# Designing a minibinder for stringent starvation protein B

The target is stringent starvation protein B from Nautiliaceae.

Target sequence: MIFEDLEFRNLKEKHAKEILSFLLQKQEEFDILCAYRDIDFNPSLPKHISSQFKDVIIFSLANYTLSTAHFEGEKLVFEAGFGEENFGSVVSVPIETILQISQNDTPLFINVSASIPKPKEEKPKNPFALNPRNKKLLD

Starting binder sequence: QKKKKKKKKSISVILFFELKIGDKKEEFAVVIVVDADEDEDLEEEIEKKLKKKERMIEIYQKYYLAQ

Co-folded model of the target and the binder:
């Protein structure tokens, strides 16, 4: 399946970052649907909030949260408030976990591969796809 | 033009959706962050924000859970 191919997955991640970069540059409001895996919250959220998170999360980036959004490597980073107490935390979302980007319920980007965790640390038998030197060939 | 107070309150609302996949039932959570004005009904604002997410949730159910 093409959505399992590592090169295709990397292409979709690159496109997602380019679209996010455009939206941030224009300061356009948008929503992202993310797989919960590997999302980081700093400081960690109180248990009564974080224990409710499951498979996916929709973040709406608008106003203050949007103004704080930026990239740190291959992660989208932004500050958000959570719960009734507005507990502040810096959220770090790996771009590879972003399933959808939308504005006012209009889809702008879809990445089906983002629902599939990357291969475990087992070594695939395709060294070309995993060789860091080959990333330059994909530019 | 007229500046309101900085930083509005942001409230995260967690909604659970039940989905059937074959004979199994799966539940997933959607976290929606809502900017609420002090003068607005929070429940009504949450409902408005949810309507703007219906297609996003529908696409998720159709294409990502069917694999």

All structures and binding effects described here are predicted by computation rather than measured in a laboratory.

## Trial 1

Problem: How would binding shift if the binder took on Arg55 to Leu, in its helix?

Solution: It is predicted to stay about the same, so the parent sequence is kept. Leucine gives up one hydrogen bond to target Asp105 but retains the bond made by its own backbone, along with packing against target Pro107. Binder Glu54 also gains a bond to Asp105, which may compensate.

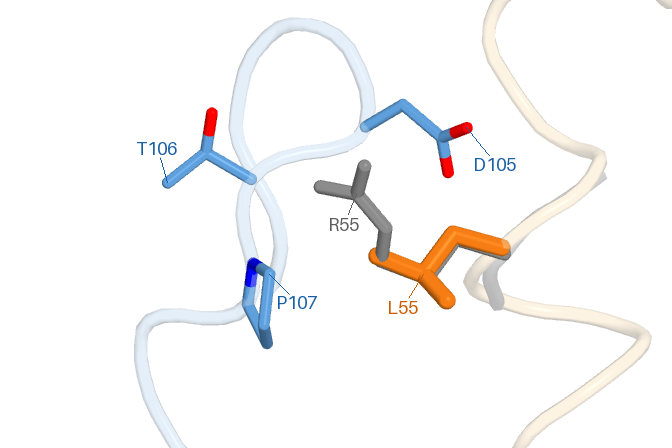
Arg55 to Leu, with the old side chain gray, the new one orange, and target Asp105, Thr106 and Pro107 blue. Here and below, any dashes link polar atoms that lie close in one sampled model; the description keeps to bonds found in a majority of the models.

## Trial 2

Problem: Would Phe16 to Leu, in the binder's first strand, be preferred over the parent sequence?

Solution: No; neither is predicted to bind better, and Phe16 stays. The ring rests against target Lys54, while leucine finds no lasting partner. That contact seems to contribute little in this pose.

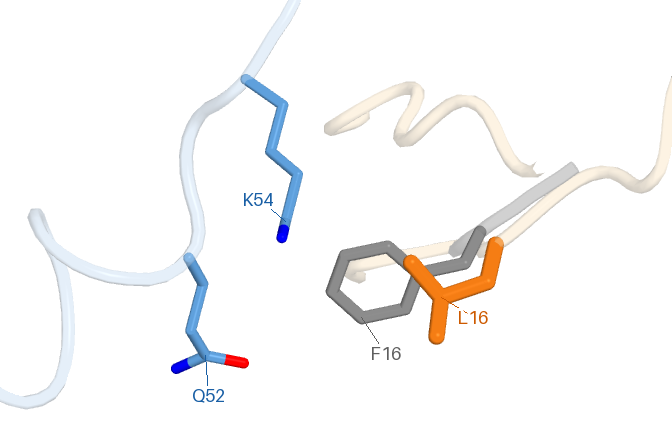
Phe16 to Leu, with target Gln52 and Lys54.

## Trial 3

Problem: Would Ile59 to Tyr, in the binder's helix, tighten or loosen the grip?

Solution: Neither, by prediction, so Ile59 remains. Tyrosine still meets target Pro107 and Ile110 but loses Gln100, while binder Asp35 gains hydrogen bonds to target Thr65. The larger ring appears to fit without adding much.

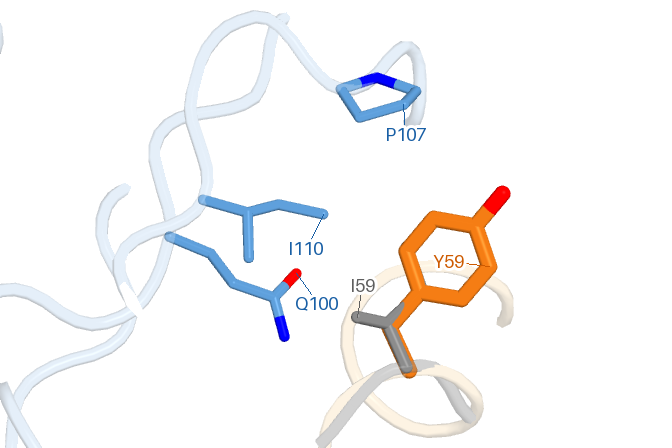
Ile59 to Tyr, with target Gln100, Pro107 and Ile110.

## Trial 4

Problem: How would binding shift with Tyr64 to Lys, late in the binder's helix?

Solution: It is predicted to strengthen, and Lys64 joins the parent sequence. Both residues only graze target Ser115, so local contacts do not explain the gain. The binder repositions: its Ser12 bonds to the backbone of target Gly81, its Ile14 meets target Phe82, and its Phe16 meets target Gln52. These first-strand contacts may outweigh packing lost by binder Ala29 and Val31.

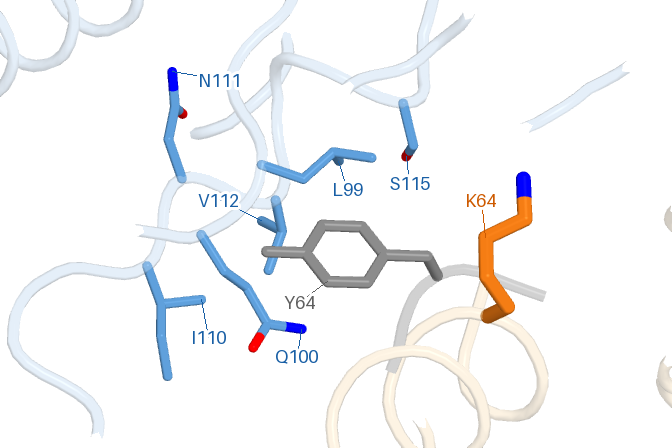
Tyr64 to Lys, with target residues including Ile110, Val112 and Ser115.

## Trial 5

Problem: Would Met56 to Ile, in the binder's helix, be preferred for engaging the target?

Solution: No, the parent sequence is predicted to bind better. Methionine nestles among target Asp31, Ile32, Leu33, Ile58, Gln100 and Ser102. Isoleucine loses the packing with Ile32 and Gln100 and a hydrogen bond to target Asp105, and the pose moves. A shorter, branched side chain probably cannot match methionine's flexible reach.

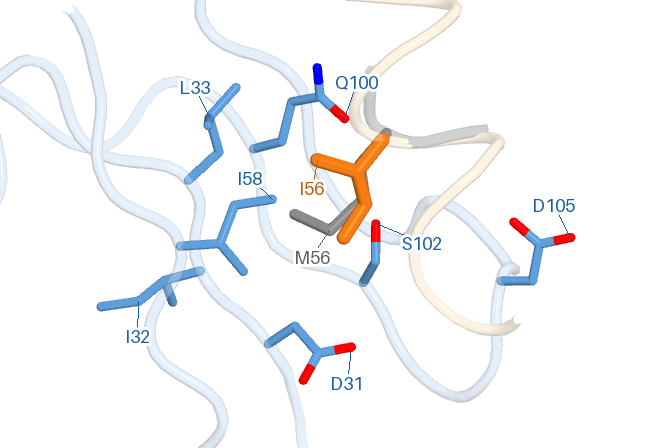
Met56 to Ile, with target residues including Ile32, Gln100 and Asp105.

## Trial 6

Problem: Would Lys53 to Tyr, in the binder's helix, tighten or loosen the grip?

Solution: Loosen it, according to the prediction. Lysine forms a salt bridge with target Asp31 and a hydrogen bond with target Ser60. Tyrosine keeps the packing against target Ile58 and hydrogen-bonds to Asp31, but loses the charge pairing and the Ser60 bond. A new salt bridge from binder Lys52 to Asp31 apparently falls short of replacing them.

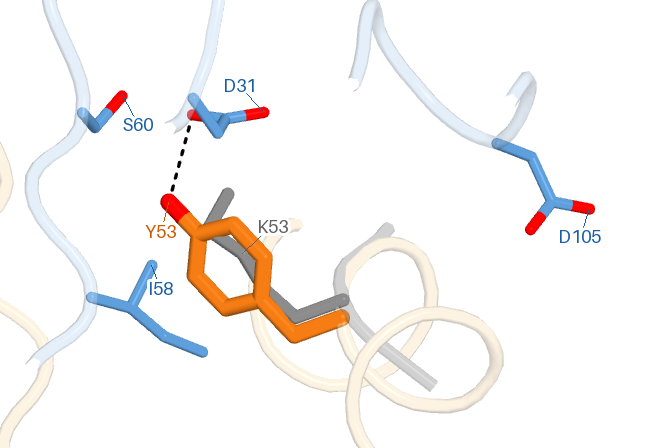
Lys53 to Tyr, with target Asp31, Ile58, Ser60 and Asp105.

## Trial 7

Problem: How would binding respond to Lys25 to Asp, in the binder's second strand?

Solution: It is expected to weaken. Lysine only brushes target Asp55, and aspartate holds no contact. The pose changes, and binder Glu27 loses its backbone hydrogen bonds to Asp55. Repulsion from the added negative charge may push this stretch away.

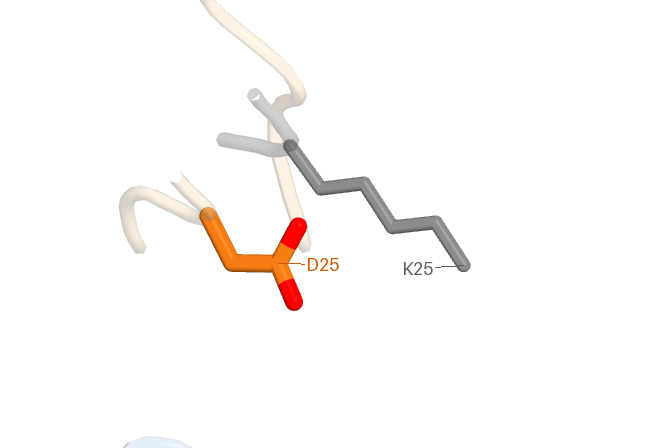
Lys25 to Asp, with no target residue near enough to draw.

## Trial 8

Problem: Would Gln67 to Glu, at the binder's C-terminus, be preferred over the parent sequence?

Solution: No, computed binding is weaker. Glutamine's faint contact with target Val112 and Ser115 disappears, the binder shifts, and its Ile14 and Phe16 part from target Phe82 and Phe53, respectively. The new charge may be unwelcome, though such a small local change does not readily explain the distant losses.

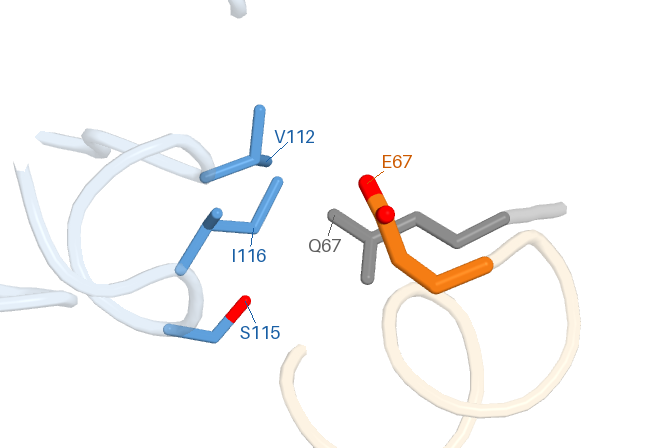
Gln67 to Glu, with target Val112, Ser115 and Ile116.

## Trial 9

Problem: Would Glu26 to Val, in the binder's second strand, tighten or loosen the grip?

Solution: Neither is predicted, so Glu26 stays. Both side chains lie against target Asp55. Valine removes a pairing of like charges, but binder Ala29 and Val31 lose their packing with target Ile57, and the effects may cancel.

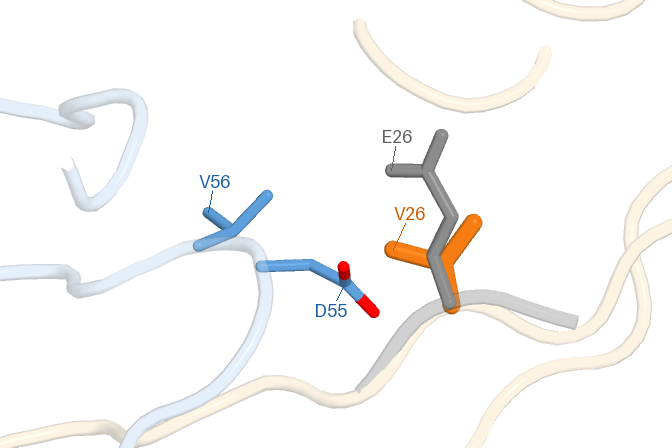
Glu26 to Val, with target Asp55 and Val56.

## Trial 10

Problem: How would binding shift if the binder's second strand took on Val30 to Ala?

Solution: It is predicted to weaken. Alanine still touches target Ile58, but binder Glu27 loses its backbone bonds to target Asp55. Valine offers more nonpolar surface and favors strand geometry, so it may help keep this segment aligned.

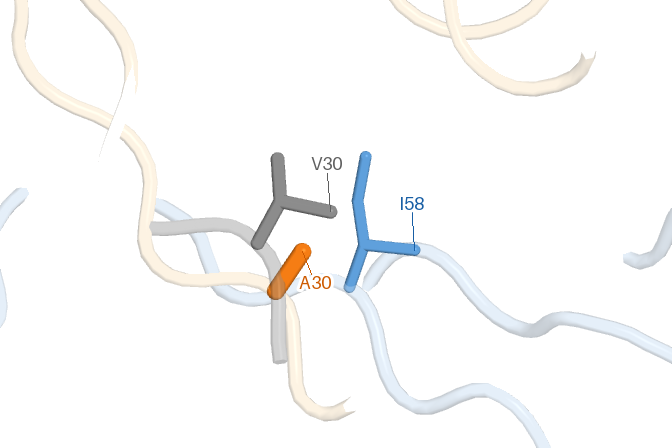
Val30 to Ala, with target Ile58.

## Trial 11

Problem: Would Phe28 to Pro, in the binder's second strand, be the preferred variant?

Solution: No, modelled binding favors the parent sequence. Phenylalanine leans on target Val56, whereas proline has no stable contact. The pose moves, and the backbone bond between binder Glu27 and target Asp55 breaks. Proline has a constrained backbone and no amide hydrogen, which probably disrupts strand pairing.

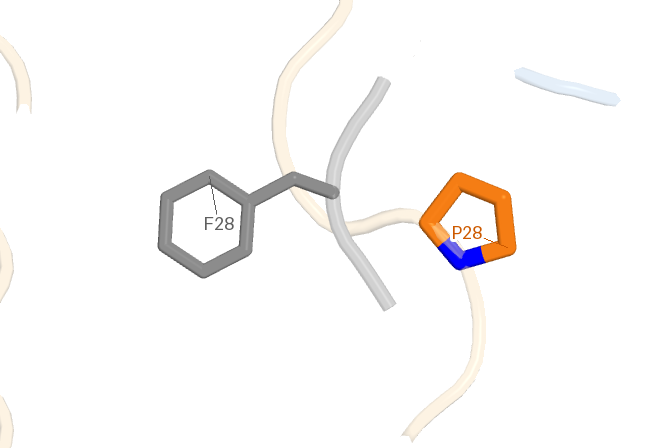
Phe28 to Pro, with the old binder overlaid on the new pose and no target residue close enough to show.

## Trial 12

Problem: Would Tyr60 to Glu, in the binder's helix, tighten or loosen the grip?

Solution: The predicted grip loosens. Tyrosine covers target Leu33, Val56 and Leu99, while glutamate reaches only Leu33. A charged carboxylate is likely a poor substitute for a broad ring on this hydrophobic patch.

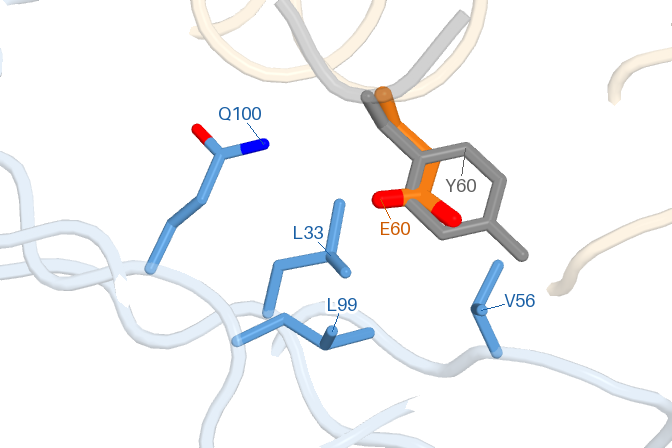
Tyr60 to Glu, with target Leu33, Val56, Leu99 and Gln100.

## Trial 13

Problem: How would binding change with Tyr63 to Leu, in the binder's helix?

Solution: It is predicted to strengthen, and Leu63 is carried forward with Lys64. Tyrosine contacts target Leu99, Ile110 and Val112; leucine keeps only Val112. The contacts alone do not explain the improvement, though leucine's greater preference for helices may contribute.

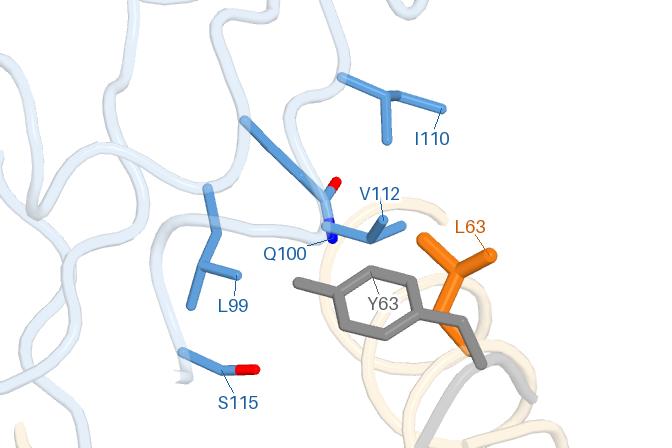
Tyr63 to Leu, with target residues including Leu99, Ile110 and Val112.

## Trial 14

Problem: Would Ile11 to Arg, in the binder's first strand, be preferred for engaging the target?

Solution: No, the parent sequence is expected to bind better. Arginine presses against target Asn86, which isoleucine hardly reaches. However, binder Ser12 loses packing with target Gly81, and binder Val31 loses its backbone bond to target Ser60. The added contact seems not to repay the lost strand pairing.

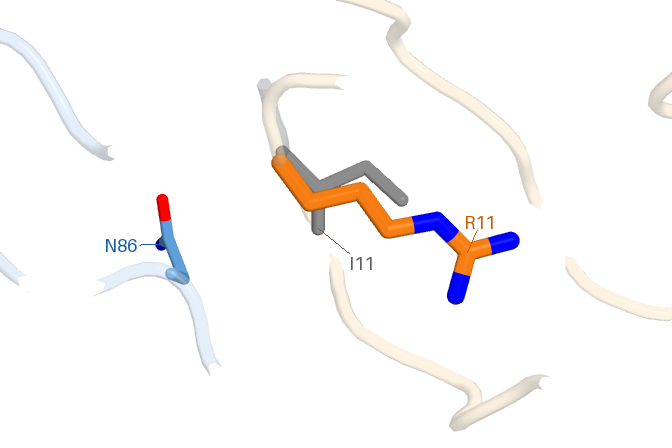
Ile11 to Arg, with target Asn86.

## Trial 15

Problem: Would Asp35 to Ser, in the binder's second strand, tighten or loosen the grip?

Solution: Loosen it, by prediction. Aspartate hydrogen-bonds to target Asn63, whereas serine bonds to target Thr65. In the altered pose, binder Lys8 and Ser10 gain contacts, but binder Ser12 leaves target Gly81 and binder Ile14 leaves target Phe53. The aspartate's bond may help hold a more favorable alignment.

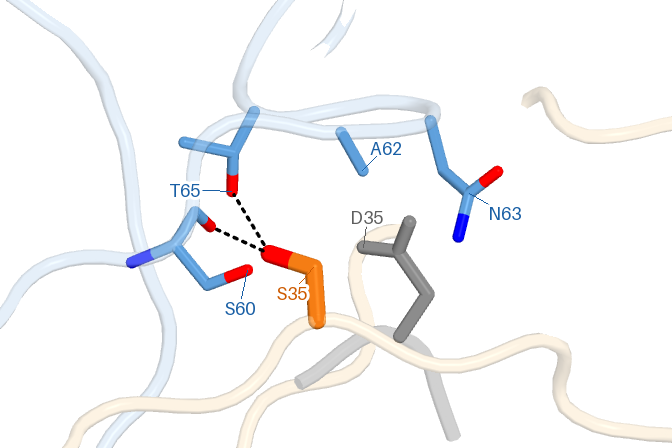
Asp35 to Ser, with the old binder overlaid on the new pose beside target Ser60, Ala62, Asn63 and Thr65.

## Trial 16

Problem: How would binding shift with Glu26 to Lys, in the binder's second strand?

Solution: It is predicted to weaken. Glutamate sits against target Asp55, yet lysine, despite its complementary charge, makes no lasting contact. The binder also moves, separating its Ser12 from target Gly81. Since valine kept the Asp55 contact and was tolerated in an earlier parent sequence, packing may matter more than charge here.

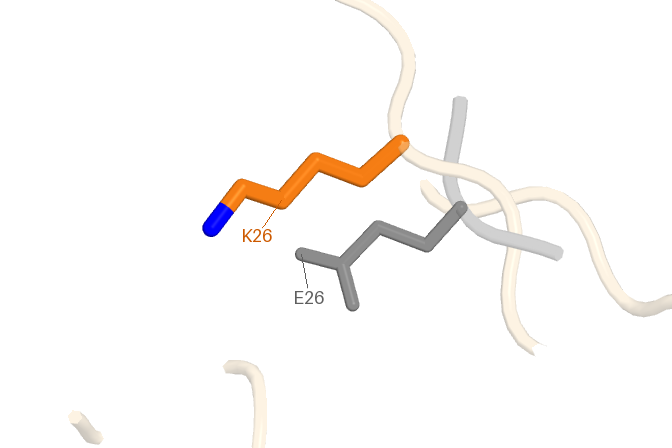
Glu26 to Lys, with the old binder overlaid on the new pose and no target residue near enough to draw.

## Trial 17

Problem: Would Glu27 to Lys, in the binder's second strand, be preferred over the parent sequence?

Solution: Yes, it is predicted to bind better, and the mutation is kept. Both residues rest against target Lys54 and pair through the backbone with target Asp55 and Val56. Binder Ser10 gains a hydrogen bond to target Asn63, and binder Ser12 trades packing with target Gly81 for a bond between their backbones. A positive charge near Asp55 may help, although no salt bridge appears.

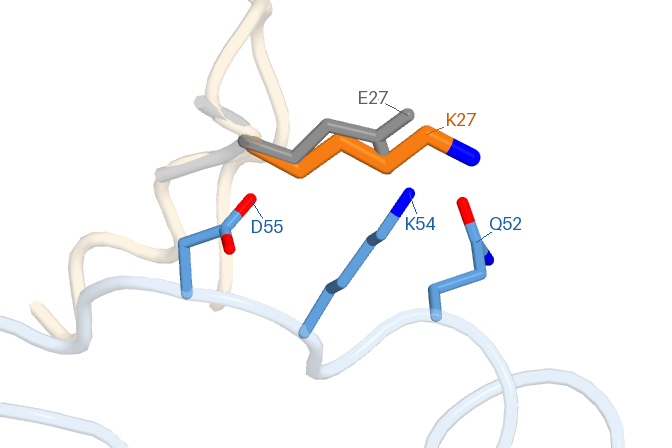
Glu27 to Lys, with target Gln52, Lys54 and Asp55.

## The final design

The best design carries Tyr64 to Lys, Tyr63 to Leu and Glu27 to Lys. It is predicted to bind far better than the starting sequence, and its interface is modelled with confidence.

Final binder sequence: QKKKKKKKKSISVILFFELKIGDKKEKFAVVIVVDADEDEDLEEEIEKKLKKKERMIEIYQKLKLAQ

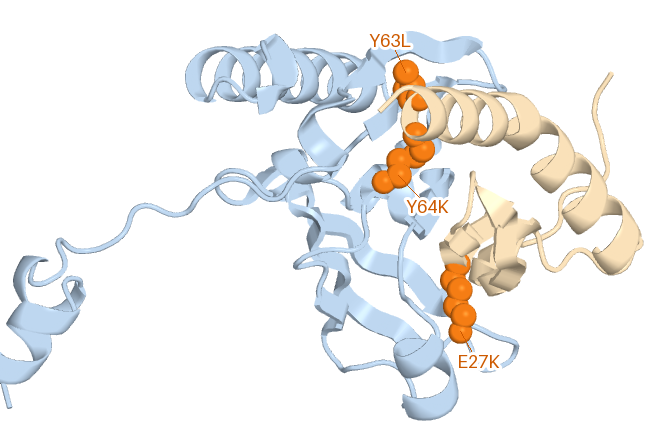
The final complex, with the target pale blue, the binder pale orange, and side chains that differ from the start as orange spheres.

## What this target wants from a binder

The predictions favor backbone pairing supported by hydrophobic packing. Binder Lys27, Ala29 and Val31 pair along the target stretch from Asp55 to Ser60, while binder Ser12 pairs with target Gly81 and Gly83. Strand-forming nonpolar residues suit binder positions 28 and 30, over target Val56 and Ile58, and aspartate at binder position 35 supplies a hydrogen bond to target Asn63. Binder Ile14 and Phe16 both rest on target Phe53, although leucine was tolerated at position 16 in the starting design.

On the binder's helix, the predictions favor a positive charge at 53 for target Asp31, a long, flexible nonpolar side chain at 56, and an aromatic ring at 60 over target Leu33, Val56 and Leu99. Binder positions 55 and 59 each tolerate the one substitution tried. Leucine at binder position 63 and lysines at 27 and 64 are preferred, though none adds a direct contact.

The predictions disfavor proline at binder position 28, smaller residues at 30 and 35, isoleucine at 56, arginine at 11, and acidic residues at 25, 60 and 67. Charge matching alone is an unreliable guide: near target Asp55, lysine improves predicted binding at binder position 27 but weakens it at 26.